# Side-chain preferences of a minibinder against a Pseudomonas DUF3630 family protein

The target, a DUF3630 family protein from Pseudomonas, is represented by this sequence: MVRIEVSEEADWTLFEDVARVLEQGLGGCWKERLNGQDQRYWNLLVDEHTLTLHLEHYLGISVDIPDGADDIARRVCALLKQPLCG

The starting design is a helical minibinder of 63 residues: MEKYIEYLEQVKERFVDKFGDSEEVERFFEKLFKKVKEGGDTEEAYEEAMSELYEYIEENFLQ

Co-folded model of the target and the binder:
């Protein structure tokens, strides 16, 4: 599993922006969305891989990408302008 | 049937990455997993487990 740290803070506006960017950029389908007062766990299905977009009050925002999905991980890094592999 | 257990597994991985692992942390999460499993993998049981996790973080990991 590859984890991309988006933010150390639980920024709800950023979470919604990231969700939109991932859906539009990757062309995936939201499989499952857990919404709580202090958390969000949204599962995006892209090409047989399930990415999880997390927001947790004390853990911030991250995207978890399964192993073997290197192309998807690179696309996520490009979409979010995050340093995944350098 | 293990929807919230799967969420809790992901939360634990995130917790360990940010705060570190230990025997105490493992025993604490075992209690949380047990709570959700015995609660029937429900949102209510999961929310109670998450409330305990937040208290645990506040008491031990926010300095």
């Amino acid at each position: 599993m590859v984890r991309i740290e988006v933010s150390e803070e639980a920024d709800w506006t950023l979470f919604e922006d990231v969700a939109r960017v991932l859906e539009q950029g990757l062309g995936g389908c939201w499989k499952e969305r857990l919404n709580g007062q202090d958390q969000r766990y949204w599962n995006l299905l892209v090409d047989e891989h399930t990415l999880t977009l997390h927001l947790e009050h004390y853990l911030g925002i991250s995207v978890d990408i399964p192993d073997g999905a290197d192309d998807i991980a690179r696309r996520v890094c490009a979409l979010l302008k995050q340093p995944l592999c350098g | 049937m293990e929807k919230y257990i799967e969420y809790l597994e992901q939360v634990k991985e995130r917790f360990v990455d940010k705060f570190g692992d230990s025997e105490e942390v493992e025993r604490f999460f075992e209690k949380l997993f047990k709570k959700v499993k015995e609660g029937g993998d429900t949102e209510e049981a999961y929310e109670e487990a998450m409330s305990e996790l937040y208290e645990y973080i506040e008491e031990n990991f926010l300095q």

The site lies mainly on the target's strands. These present hydrophobic and aromatic side chains (Leu34, Tyr41, Leu59) among polar ones (Gln39, Asn43, Thr52, His54) and charged, mostly acidic ones (Arg3, Glu5, Glu32, Glu56, Asp64). Loops add Met1, Asp38, His57 and Tyr58.

Each step makes one substitution in the running best, initially the starting design, and is judged against it. All structures and outcomes are computational predictions, untested by experiment.

## Helices 1 and 3 and the target's strands

In step 1, the Val11Thr variant is predicted to bind about as strongly as the starting design. The substitution replaces a methyl group in helix 1 with a hydroxyl. Neither design can be placed reliably on the target, so there are no contacts to interpret, and Val11 stays.

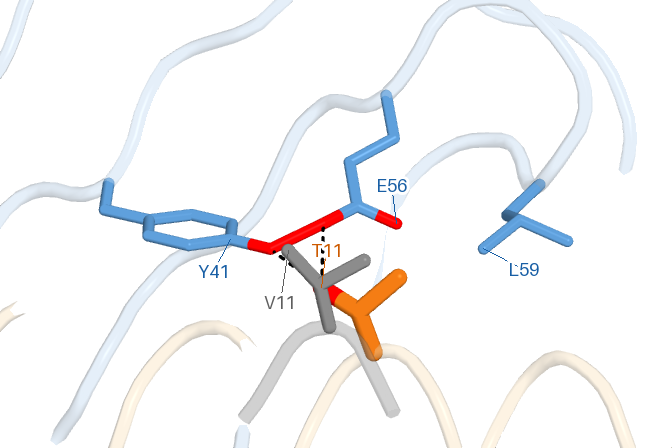
Val11Thr is shown with the old side chain in gray, the new one in orange, and target Tyr41, Glu56 and Leu59 in blue. Dashes in these pictures mark polar contacts in a single prediction; only those that persist from model to model count as bonds in the text.

In step 2, the modelled interaction of the Tyr46Phe variant gains strength over the running best. The binder now has a credible placement, with Phe46 of helix 3 resting against target Tyr41. Removing the hydroxyl may make the ring easier to bury, although the earlier complex is too uncertain for a direct comparison. Phe46 is carried forward.

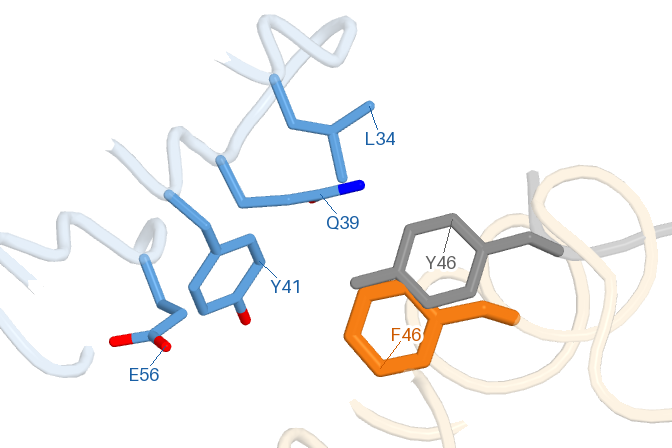
Tyr46Phe is shown with target Leu34, Gln39, Tyr41 and Glu56.

In step 3, the computed effect of Gln10Met on binding is strongly favorable. Gln10, in helix 1, only grazes target Met1 and Asp64, whereas methionine lies against target Thr52, His54 and Asp64. A flexible, nonpolar side chain plausibly covers this patch without burying an amide that needs hydrogen-bond partners.

Other contacts shift as well. Binder Arg14 leaves target His54 and moves its salt bridge from target Glu56 to Glu5, binder Lys3 settles against target Glu32, and binder Glu47 loses its hydrogen bond to target Gln39. Met10 joins the running best.

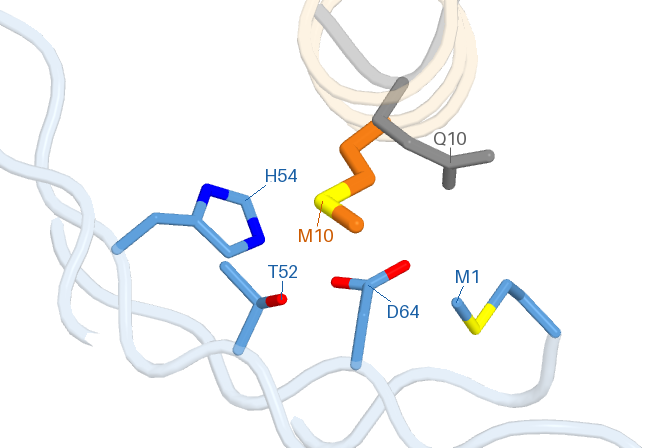
Gln10Met is shown with target Met1, Thr52, His54 and Asp64.

Step 4 returns to Val11Thr in this new background, and predicted binding worsens sharply. Val11 sits against target Glu56. Threonine keeps that contact and adds hydrogen bonds to target Tyr41 and Glu56, while binder Tyr54 loses its bond to target Gln39. The new bonds may not repay the cost of removing a hydroxyl from water. A substitution that seems harmless in a poorly placed binder can thus matter once the interface is defined. Val11 is retained.

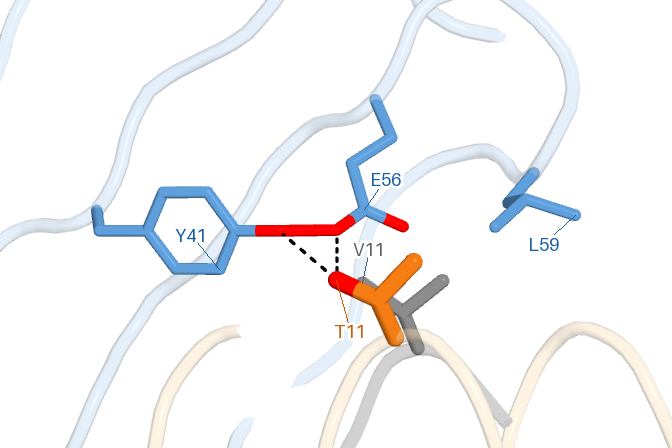
Val11Thr is shown with target Tyr41, Glu56 and Leu59.

## Around target Tyr58 and Leu59

In step 5, Tyr54His greatly decreases the binder's predicted affinity for the target. Tyr54, in helix 3, nestles against target Asp38, His57 and Tyr58 and hydrogen-bonds to target Gln39 and the Asp38 backbone. Of these contacts histidine keeps only Tyr58, and it bonds to target Glu56 instead. The smaller ring appears unable to span the two loops. Binder Met10 and Val11 also lose packing, and Tyr54 stays.

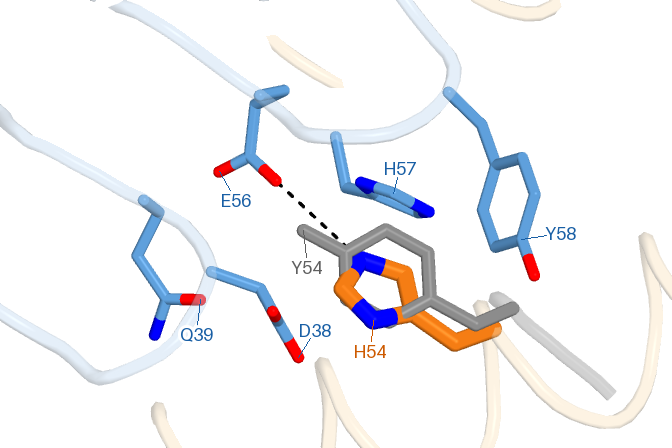
Tyr54His is shown with target Asp38, Gln39, Glu56, His57 and Tyr58.

In step 6, Leu62Met has essentially no effect on computed binding. From the loop at the binder's C terminus, either side chain leans on target Tyr58, which suggests that both supply adequate nonpolar surface. The running best keeps Leu62.

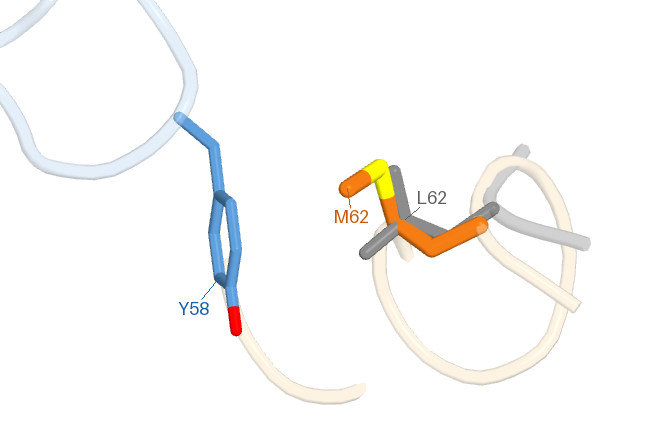
Leu62Met is shown with target Tyr58.

In step 7, the Phe15Ile variant is expected to bind much less strongly. The local contact does not explain this, since isoleucine meets target Leu59 more fully than phenylalanine does. Further along helix 1, however, Met10 parts from target His54 and Val11 from target Glu56. One possibility is that a β-branched residue in place of the ring alters how the helix sits. Phe15 is kept.

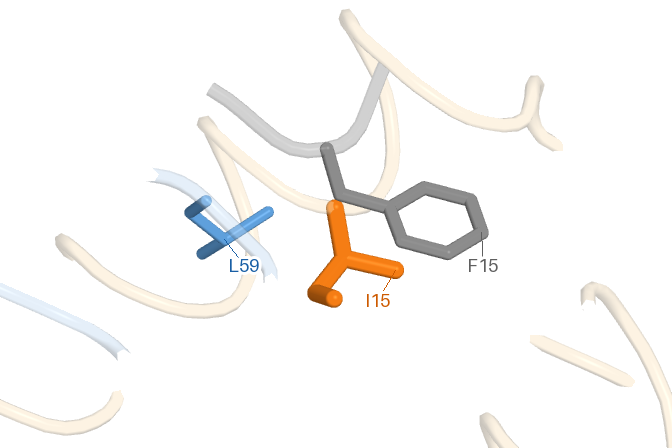
Phe15Ile is shown with target Leu59.

## The aromatic residues of helix 3

In step 8, the modelled interaction of the Phe46Tyr variant loses much of its strength against the running best. The restored tyrosine still touches target Tyr41 and even hydrogen-bonds to it, but binder Arg14 gives up its salt bridge with target Glu5 and returns to target His54. Together with step 2, this suggests that the hydroxyl is poorly accommodated whether binder position 10 holds glutamine or methionine. Phe46 remains.

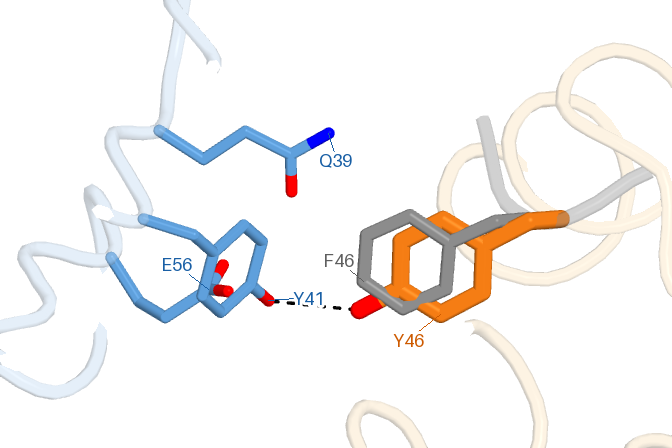
Phe46Tyr is shown with target Gln39, Tyr41 and Glu56.

In step 9, the predicted effect of Tyr54Phe on binding is detrimental. Phenylalanine preserves the packing against target Asp38, His57 and Tyr58 but lacks the hydrogen bonds to target Gln39 and the Asp38 backbone. The loss is smaller than with histidine, consistent with contributions from both ring and hydroxyl. The same hydroxyl is therefore disfavored at binder position 46 and favored at 54, where tyrosine is retained.

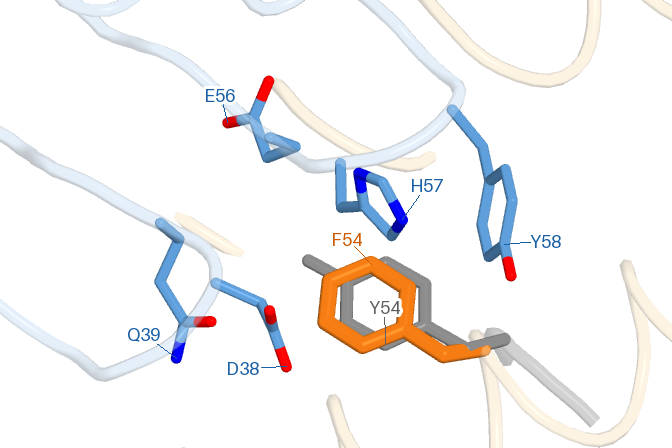
Tyr54Phe is shown with target Asp38, Gln39, Glu56, His57 and Tyr58.

## The middle of helix 1

Step 10 concerns Met10Lys, with which computed binding falls steeply. Lysine forms a salt bridge with target Asp64 and touches target Met1, but abandons methionine's packing on target Thr52, His54 and Asp64. Binder Lys3 also loses its packing against target Glu32. As with glutamine, a polar tip seems to suit this patch less well than a nonpolar one, even when it finds an opposite charge. Met10 stays.

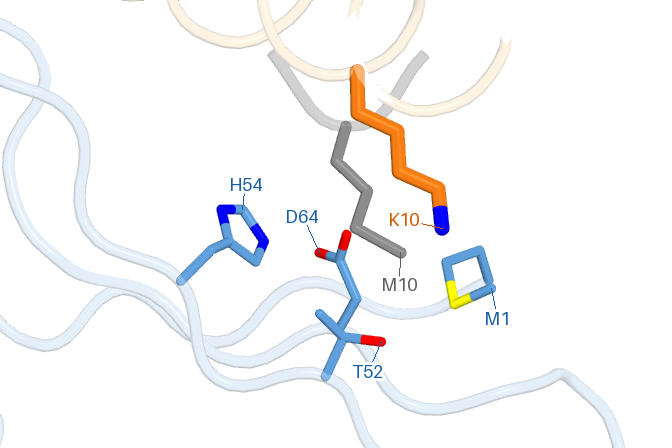
Met10Lys is shown with target Met1, Thr52, His54 and Asp64.

In step 11, Tyr7Met greatly lowers the binder's modelled affinity. Both side chains lie against target Leu34 and Tyr41, but only tyrosine hydrogen-bonds to target Asn43. The penalty may reflect that missing bond, the loss of a flat, rigid ring, or both, and this substitution cannot separate them. Tyr7 is kept.

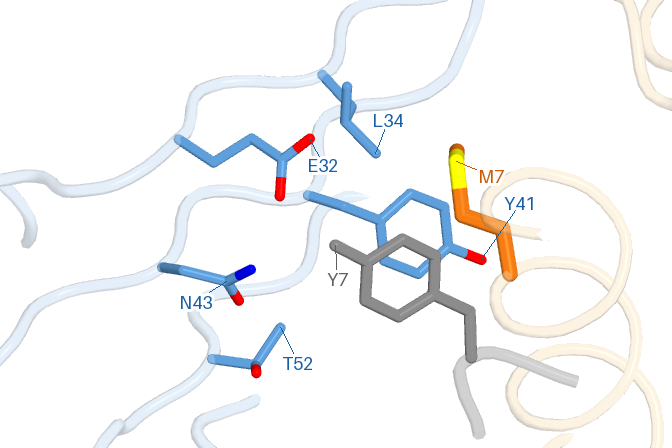
Tyr7Met is shown with target Glu32, Leu34, Tyr41, Asn43 and Thr52.

## The charged ends of helix 1

In step 12, Asp17Thr leaves predicted binding about the same. Asp17 rests against target Arg3 and forms a salt bridge with it, but also lies near the like charge of target Glu5. Threonine makes only a hydrogen bond to Arg3. Attraction and repulsion are removed together and may roughly cancel, and the running best is unchanged.

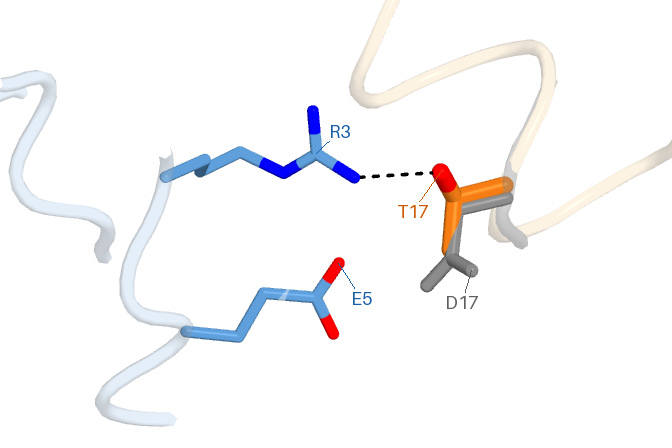
Asp17Thr is shown with target Arg3 and Glu5.

In step 13, the Asp17Ser variant is predicted to bind more strongly. Serine also gives up the salt bridge, but it hydrogen-bonds to target Glu5, making a partner of a repulsive neighbor. Binder Glu13 takes over the pairing with target Arg3, and binder Phe15 and Lys18 close on target Leu59 as Arg14 loses its packing there. Because threonine removes the same charge without benefit, the gain probably depends on these new contacts, which the smaller, unbranched serine may permit. Ser17 is carried forward.

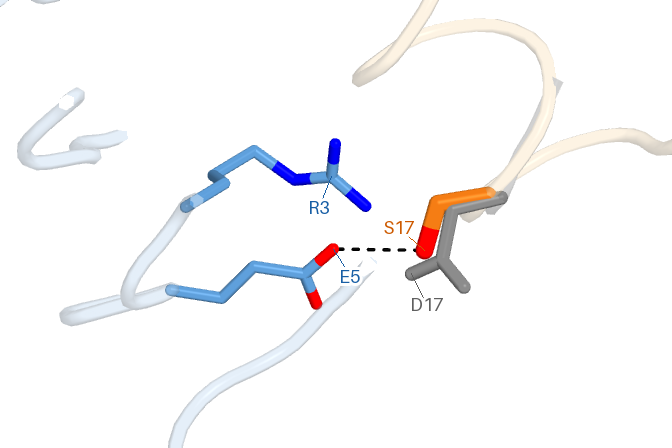
Asp17Ser is shown with target Arg3 and Glu5.

In step 14, the computed interaction of the Lys3Leu variant loses strength against the running best. Lys3 lies along target Glu32 and forms a salt bridge with it, whereas leucine only brushes target Glu32 and Asn43. In contrast to binder position 10, this spot appears better served by a long, positive side chain than by a hydrophobic one. Lys3 remains.

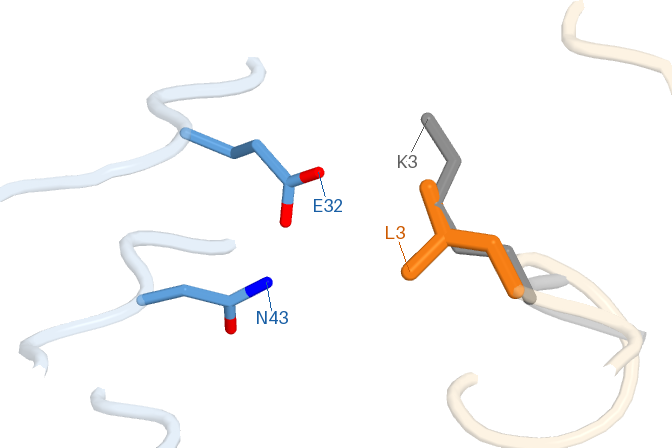
Lys3Leu is shown with target Glu32 and Asn43.

## The target's loops and the binder's N terminus

In step 15, the modelled effect of Tyr54Ile on binding is unfavorable. In the running best, Tyr54 now hydrogen-bonds to the backbone of target His57 as well as to Gln39 and the Asp38 backbone. Isoleucine keeps the packing against His57 and Tyr58 but loses the bonds and all contact with Asp38. Like histidine and phenylalanine, it seems to lack the combination of reach and hydrogen bonding that suits these loops. Tyr54 is retained.

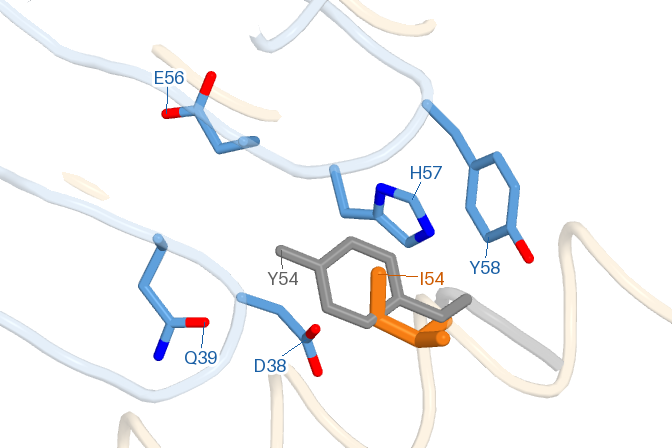
Tyr54Ile is shown with target Asp38, Gln39, Glu56, His57 and Tyr58.

Step 16 introduces Met1Gln into the binder, and predicted binding holds. Neither residue makes a lasting contact with the target, which fits the neutral result, although binder Phe15 loses its packing against target Leu59. The substitution is not carried forward.

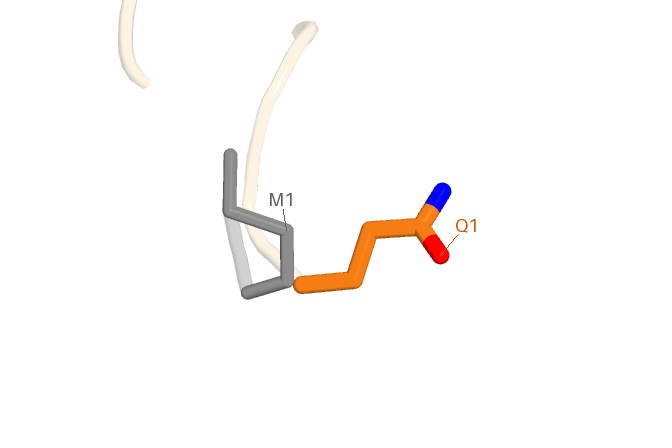
Met1Gln is shown with no target residue near enough to be drawn.

## The interface as a whole

The best design overall carries Gln10Met + Asp17Ser + Tyr46Phe. It has a confidently modelled interface and is predicted to bind far better than the starting design.

Its sequence is: MEKYIEYLEMVKERFVSKFGDSEEVERFFEKLFKKVKEGGDTEEAFEEAMSELYEYIEENFLQ

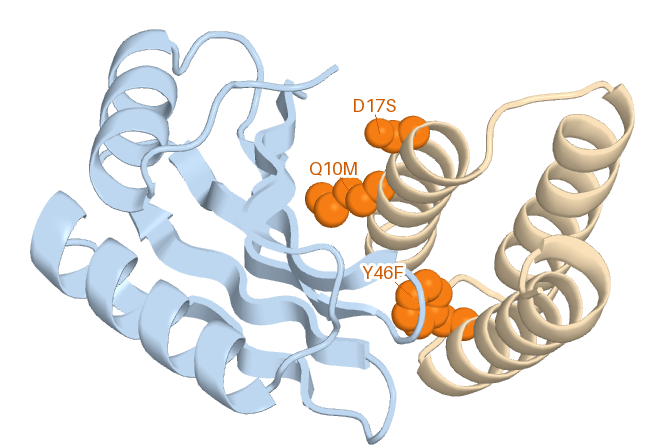
The final complex is shown with the target in pale blue, the binder in pale orange, and the side chains that differ from the start as orange spheres.

The predictions favor a binder that covers the target's strands with largely nonpolar side chains: tyrosine at position 7 over target Leu34 and Tyr41 and within reach of Asn43, methionine at 10 over target Thr52 and His54, valine at 11 against target Glu56, and phenylalanine at 46 against target Tyr41. At binder position 54 they favor tyrosine, which both packs against the target's loops and hydrogen-bonds to them. Phenylalanine is preferred to isoleucine at 15 for less clear reasons, while 62 accepts leucine or methionine.

Toward the edges they favor matched polar groups, with lysine at binder position 3 facing target Glu32 and serine at 17 facing target Glu5. They disfavor glutamine or lysine at 10, an added hydroxyl at 11 or 46, leucine at 3, and the replacements tried for the tyrosines at 7 and 54. In the middle of this site, the predictions favor preserving close nonpolar packing over adding a hydrogen bond or salt bridge.